Designing a minibinder for a DUF835 protein

The binder covers a surface made of a beta strand and neighbouring loops and helices on its target, a DUF835 domain-containing protein from Methanomicrobiales. All structures and binding effects described here are computed predictions, not laboratory measurements.

Target sequence: MTVRLWCWPGVTFELGQLKVLVAPPERMAALLELPEIVNFHTRYLHHGRSEVLFRVPPIRSEHFEPMTCATLEELMAAVRSSFHTVLMVEWSPALAAGLEVEERGRRMARLTAALKRRADSSIVIVFAPAMDEALRQVSAGADQTVWLVPRPAEPRPTVTVAARAKAQRTLTEA

Starting binder, 71 residues: MLSEEEIREQIEEGLDYIDENRPDALDYIFVKNPNGTATLNVGDDETEEIEADADLFFKVMEEVVAERARQ

Modelled complex:
């Protein structure tokens, strides 16, 4: 049996992987609605007031442990102490605010290493509504980075047959 | 490697394909893989890997999506 989370076509989160998810908070809330979040032990780390937790009904389970981290050091300690099947980190640029570029680089490298080590035995997801320079360091060490970009409510009209045929040829010609 | 214009063409065609064949999809889904390549998910478990620098790919992708949102 494979332990994994699946919420969007072609996107899975599996044991042994560190993945970064860039998506609007309402899309991230969909992960928290998966039954796996309470069927497994899940630690959810966030800075300050979460942008995601308020979008779902309160999760009332001993298997779900939300924690607030005020600093990168608190975040890193919470990552290192985690033995949860699922570790979710709601990234905030505030965690890296005020750090000079070189110190930010060193701290983000240590965090990325801790996340990768945790991923050896956990599903590890770091997500944010937008990519920033600090998060790019995590992304560079991750197994994948996924962007969910909402489609416009009214997509442009296209010529159906020609557009489909061209897209298939173009996407498969390499 | 594909040029910026070639990347734009492939992204535009892929998004048109999704809009036409997956009108119920809520999101475009883009993936950066550990080998630095980029993919566009065009269906359930169906992806197109594009031989392009991932950073350039995502720069162009953001431009294309922003342009389409203004319609």
């Amino acid at each position: 049996m494979t332990v994994r989370l699946w919420c969007w076509p072609g996107v899975t989160f599996e044991l042994g992987q560190l993945k970064v998810l860039v998506a609007p908070p309402e899309r991230m809330a969909a992960l928290l609605e998966l039954p796996e979040i309470v069927n497994f032990h899940t630690r959810y780390l966030h800075h300050g007031r979460s942008e995601v937790l308020f979008r779902v009904p309160p999760i009332r389970s001993e298997h779900f442990e939300p924690m607030t981290c005020a600093t990168l050091e608190e975040l890193m300690a919470a990552v290192r102490s985690s033995f949860h099947t699922v570790l979710m980190v709601e990234w905030s640029p505030a965690l890296a605010a005020g750090l000079e570029v070189e110190e930010r680089g060193r701290r983000m490298a240590r965090l990325t290493a801790a996340l990768k080590r945790r991923a050896d035995s956990s599903i590890v997801i770091v997500f944010a509504p937008a990519m920033d320079e600090a998060l790019r360091q995590v992304s560079a060490g991750a197994d994948q980075t996924v962007w969910l970009v909402p489609r416009p409510a009214e997509p442009r009209p296209t010529v159906t047959v020609a557009a489909r045929a061209k897209a298939q040829r173009t996407l498969t010609e390499a | 490697m594909l040029s910026e214009e070639e990347i734009r063409e492939q992204i535009e065609e892929g998004l048109d394909y999704i809009d036409e064949n997956r009108p119920d999809a809520l999101d475009y889904i883009f993936v950066k893989n550990p080998n630095g390549t980029a993919t566009l998910n065009v269906g359930d478990d169906e992806t197109e890997e594009i031989e392009a620098d991932a950073d350039l790919f995502f720069k162009v992708m953001e431009e294309v999506v922003a342009e389409r949102a203004r319609q």

At the start, the binder's first strand pairs with the target strand, with backbone hydrogen bonds joining binder Y28, F30 and K32 to target V149, W147 and T145. Binder D19 and D27 form salt bridges with target R151 and R27, respectively. Each trial makes replacements in the working design, the best binder so far, and is judged against it.

Problem 1. What does Q10W+F30M do, in the binder's first helix and first strand?

Solution. Predicted binding is about the same, so the working design stays. Position 10 only grazes the target's tail, before and after. M30 keeps the backbone bond to target W147 and rests against that residue, whereas F30 rests against target V149. One hydrophobic contact may stand in for the other.

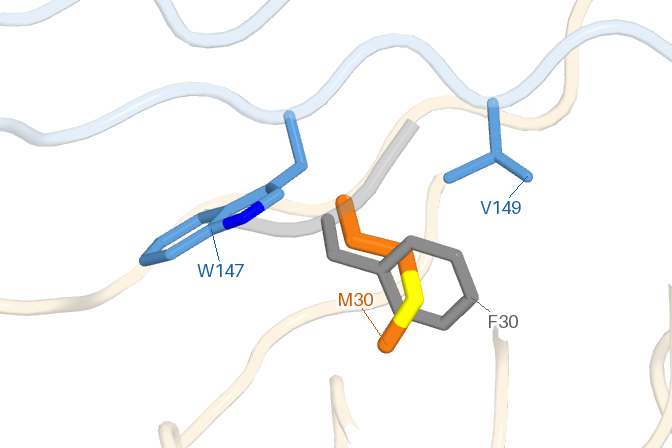
Binder F30M beside target W147 and V149, with the old side chain gray, the new one orange and target residues blue. Throughout, dashed lines are the polar contacts of just the one model drawn; some don't hold up in repeat predictions, and the text doesn't count them.

Problem 2. Does K32R, in the first strand, change predicted binding?

Solution. It makes little difference and is not kept. Arginine preserves the positive charge and the backbone bond to target T145, but lacks the lysine's packing against target W147. The pose shifts and binder Y28 meets target V149, which may compensate.

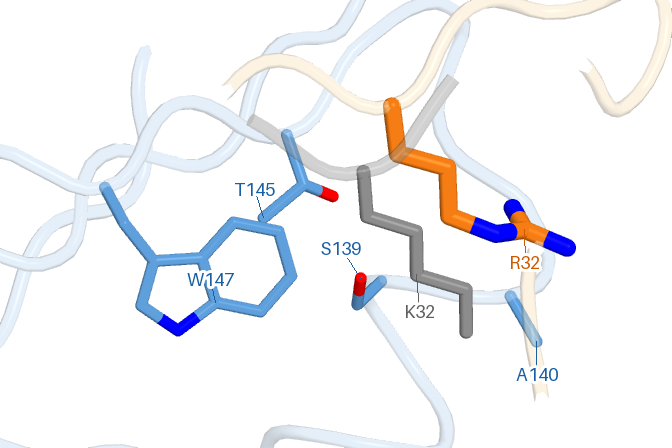
Binder K32R with target S139, A140, T145 and W147.

Problem 3. How does E48Y, in the third strand, fare?

Solution. The variant is predicted to bind better and becomes the working design. E48 lies against target L171, while Y48 has no lasting target contact at this stage. Elsewhere, binder I29 gains packing with target P9. The benefit may be indirect, since the tyrosine's own contacts do not explain it.

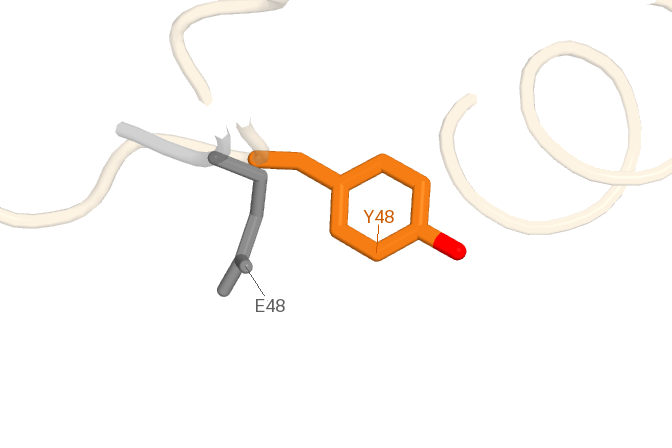
Binder E48Y, with the old binder overlaid on the new pose and no target residue near enough to draw.

Problem 4. What follows from the loop replacement D44E?

Solution. The modelled interaction holds steady, and D44 stays. The aspartate skims target W6, W8, P9 and G10. Glutamate carries the same charge on a longer side chain and settles against target P9, apparently to little advantage.

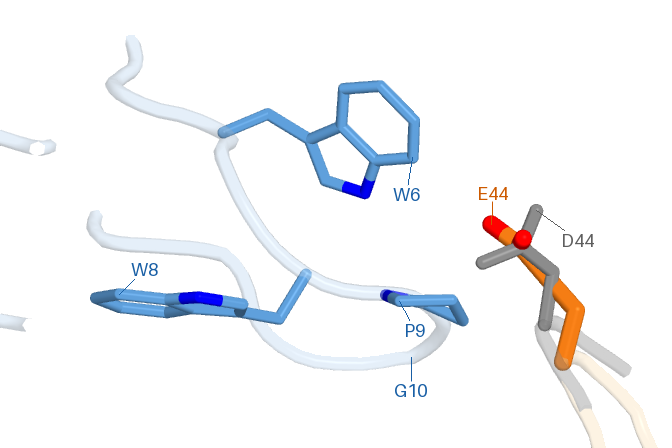
Binder D44E near target W6, W8, P9 and G10.

Problem 5. What happens with D24E+F30Y, in the first strand and the loop before it?

Solution. The pair underperforms in silico and is dropped. Either acid at position 24 only brushes target R151. Y30, like F30, bonds to the backbone of target W147 and packs with target W147 and V149, but the pose shifts and binder I29 leaves target P9. The added hydroxyl may suit this hydrophobic patch poorly, though neither replacement is tested alone.

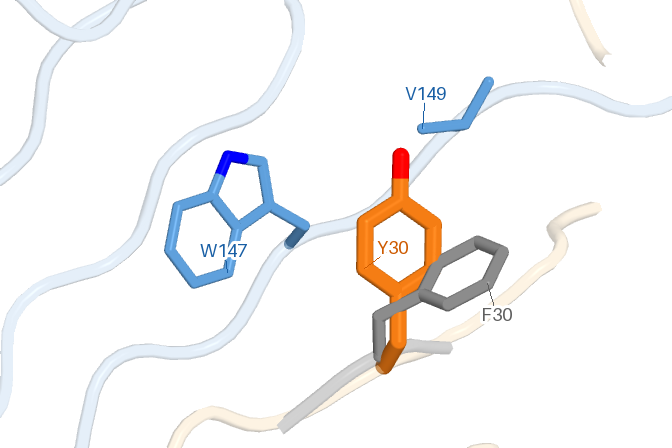
Binder F30Y beside target W147 and V149.

Problem 6. How does L26Q+Y28M, where that loop enters the strand, affect the interface?

Solution. It is expected to reduce affinity, so the working design stands. Positions 26 and 28 keep their backbone bonds to target R151 and V149. However, M28 leans on V149 where Y28 leans on R151. Binder P23 also loses its backbone hydrogen bond to R151, and binder I29 loses target P9. A looser hold on the arginine is a plausible cause.

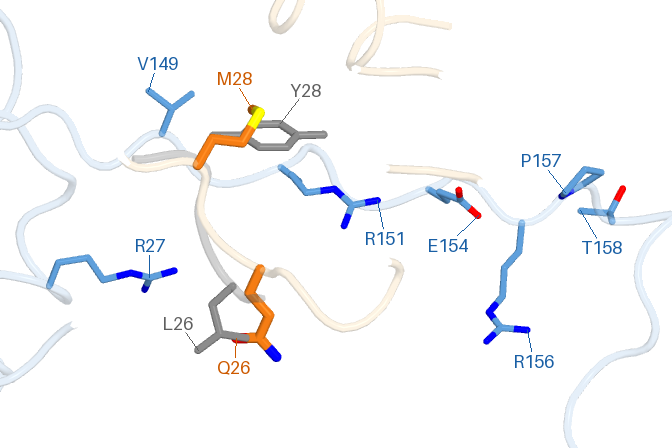
Binder L26Q+Y28M amid target residues including R27, V149 and R151.

Problem 7. What is the effect of V31A+K32Y, neighbours in the first strand?

Solution. The modelled interaction gets stronger, and both replacements are carried forward. A31 keeps the valine's contact with target Q144 but not with V146. Y32 retains the backbone bond to target T145 and packs against target W147, which K32 no longer does in the working design. As the pose shifts, binder F58 reaches target R136 and binder I29 leaves target P9. Packing between aromatic rings may explain the gain, but the smaller alanine could also contribute.

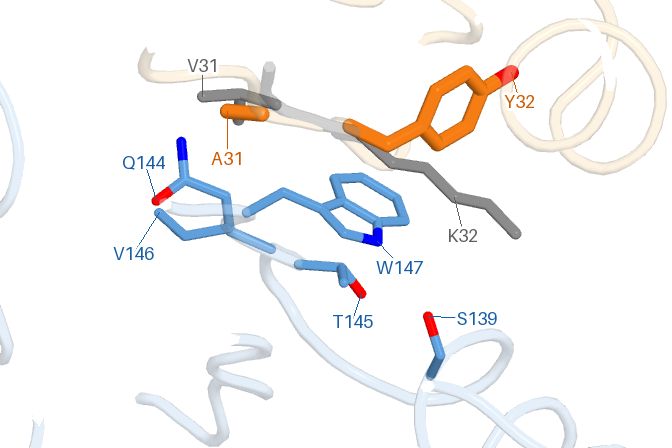
Binder V31A+K32Y with target S139, Q144, T145, V146 and W147.

Problem 8. How does N33R+R70A, in the first strand and second helix, compare?

Solution. This variant is predicted to bind worse and is set aside. N33 hydrogen-bonds to target Q144, whereas the longer R33 merely lies against it. Position 70 has no stable target contact in either form, so the lost bond is the likelier cause.

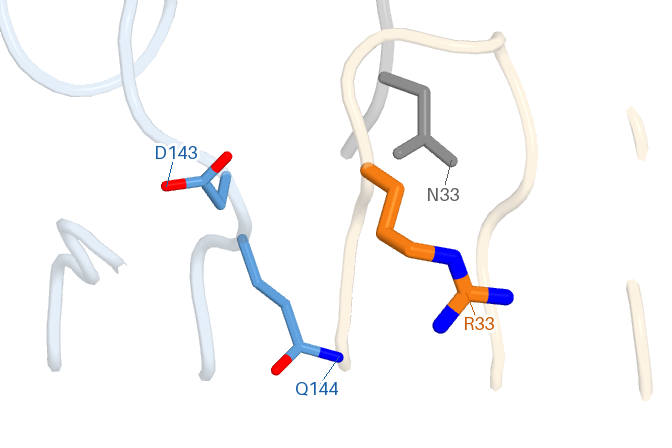
Binder N33R beside target D143 and Q144.

Problem 9. What comes of I29L+N33D, both in the first strand?

Solution. The modelled interaction gets weaker, and neither is kept. L29 extends the isoleucine's packing from target L148 to V11 and V146 as well. D33, however, loses the bond to target Q144 and grazes target D143, where like charges may repel. Binder Y32 also parts from target W147, and binder N41 loses its hydrogen bond to the backbone of target P9. These losses seem to outweigh the added packing.

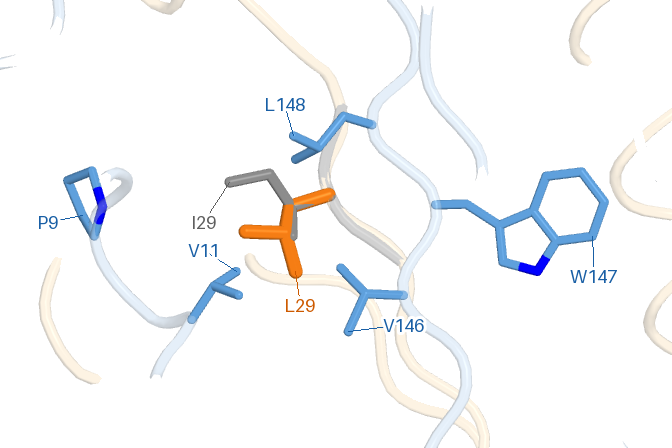
Binder I29L with target P9, V11, V146, W147 and L148, the old binder overlaid on the new pose.

Problem 10. Along the same strand, what does F30S+N33Y do?

Solution. It underperforms the working design in silico and is discarded. Y33 keeps a hydrogen bond to target Q144 and adds packing there. The small, polar S30 still engages target W147 but no longer reaches V149. The pose shifts, bringing new contacts such as binder F57 with W147, but binder P23 and L26 lose their bonds to target R151, and binder I29 leaves target L148. Removing the phenyl ring may unsettle the strand, though Y33 could share responsibility.

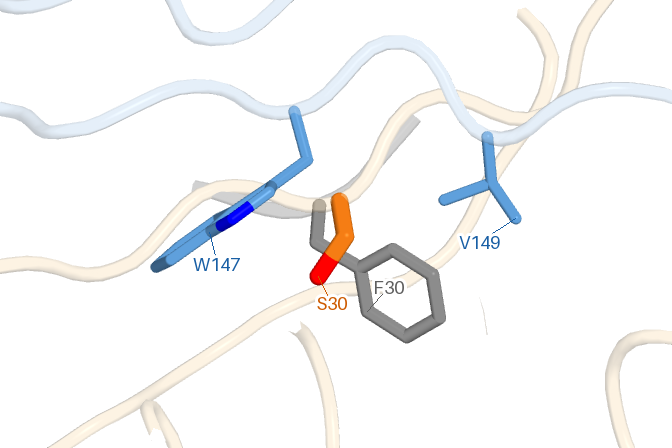
Binder F30S beside target W147 and V149.

Problem 11. Does L26E+A69Q, in a loop and the second helix, matter?

Solution. Expected affinity is roughly unchanged, so the pair is not adopted. E26 makes the same backbone bond to target R151 as leucine. A69 only skims target P152, while Q69 hydrogen-bonds to the backbone of target P150. Such a bond can add little if it simply replaces one to water.

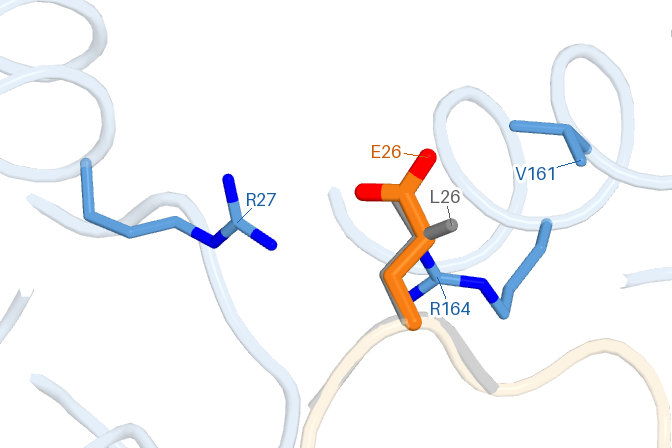
Binder L26E with target R27, V161 and R164, the old binder overlaid on the new pose.

Problem 12. What happens when P23G puts flexible glycine in a loop?

Solution. The two designs perform alike in silico, and P23 stays. The hydrogen bond to target R151 survives, presumably because it comes from the binder's backbone and does not need the proline ring.

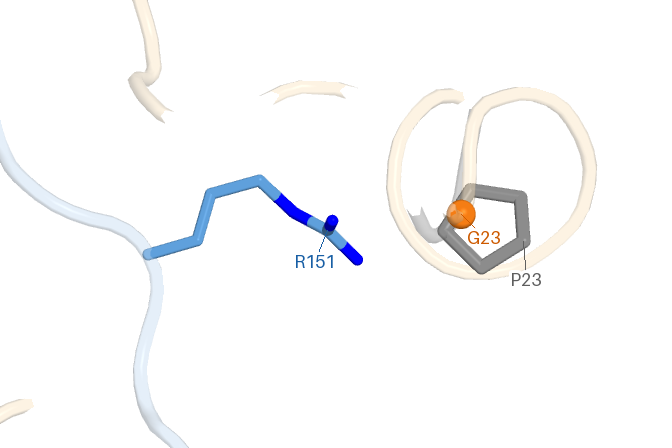
Binder P23G near target R151, the old binder overlaid on the new pose.

Problem 13. What does the charge reversal R70E do in the second helix?

Solution. Predicted binding stays level, and R70 is retained. Neither side chain holds a steady contact with the target, which probably explains why the charge matters so little.

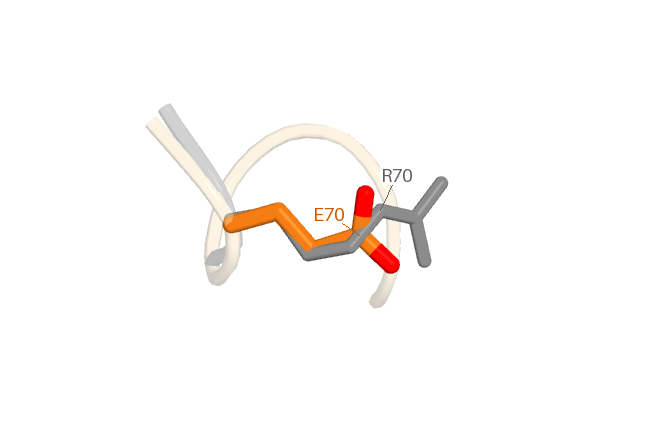
Binder R70E, with the old binder overlaid on the new pose and no target residue within drawing range.

Problem 14. How does the first strand respond to Y28F?

Solution. The modelled interaction is about as strong as before, so Y28 remains. F28 keeps the backbone bond to target V149 and the packing against target R151, suggesting that the hydroxyl is dispensable. Binder positions 27, 28 and 65 stop packing against V149, perhaps offset by binder F57 meeting target W147 and binder F58 meeting target S139 and T145.

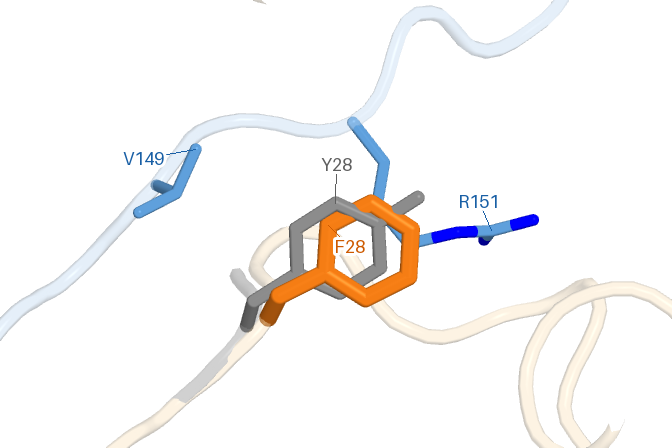
Binder Y28F with target V149 and R151, the old binder overlaid on the new pose.

Problem 15. What results from P34S+F58E, in the loop after the first strand and in the second helix?

Solution. The pair is expected to enhance affinity and joins the working design. S34 keeps the proline's packing with target D143 and adds a backbone bond to it; unlike proline, serine has a backbone NH to donate. E58 still lies against target M131 and W147, and forms a salt bridge with target R136 where F58 only packs. The pose shifts too, and either new polar contact, or both, could account for the gain.

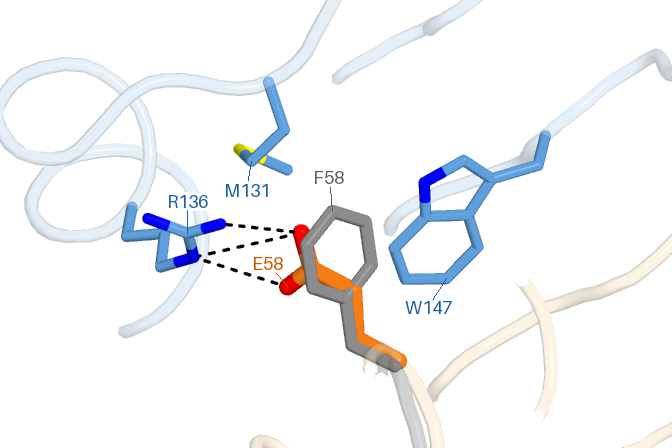
Binder F58E with target M131, R136 and W147, the old binder overlaid on the new pose.

The best design overall carries V31A+K32Y+P34S+E48Y+F58E and is predicted to bind far better than the starting binder, with a confidently modelled interface. In it, binder Y48 rests against target Q168, and binder Y17 hydrogen-bonds to target R169.

Final binder: MLSEEEIREQIEEGLDYIDENRPDALDYIFAYNSNGTATLNVGDDETYEIEADADLFEKVMEEVVAERARQ

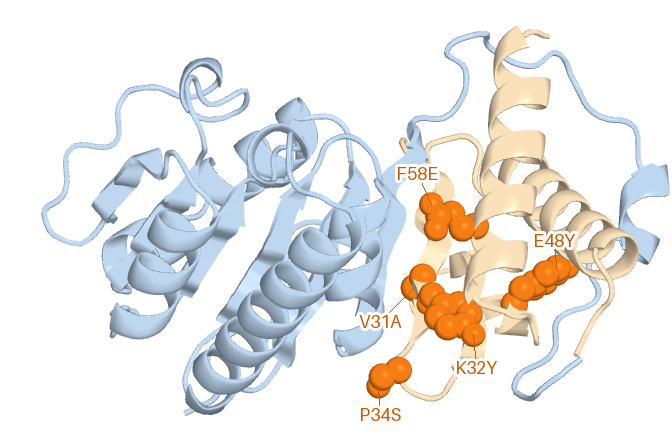
The final complex, with the target pale blue, the binder pale orange and side chains that differ from the start as orange spheres.

For this target, the predictions favor continuous backbone pairing, from binder positions 26, 28, 30, 32 and 34 to target R151, V149, W147, T145 and D143. They favor hydrophobic cover over target W147 and V149, supplied by binder F30, Y32, M61 and V65, and an aromatic ring at binder position 28 against target R151. Around this core, the binder acids D19, D27 and E58 meet target R151, R27 and R136, while binder N33 hydrogen-bonds to target Q144. Y32 is favored together with a small A31, and E58 together with S34; Y48 helps for reasons that remain unclear.

The predictions discourage serine or tyrosine at binder position 30, methionine at 28, and arginine, aspartate or tyrosine at 33, although each is tested only alongside another replacement. They show little to gain from the changes tried at binder positions 23, 44 and 70.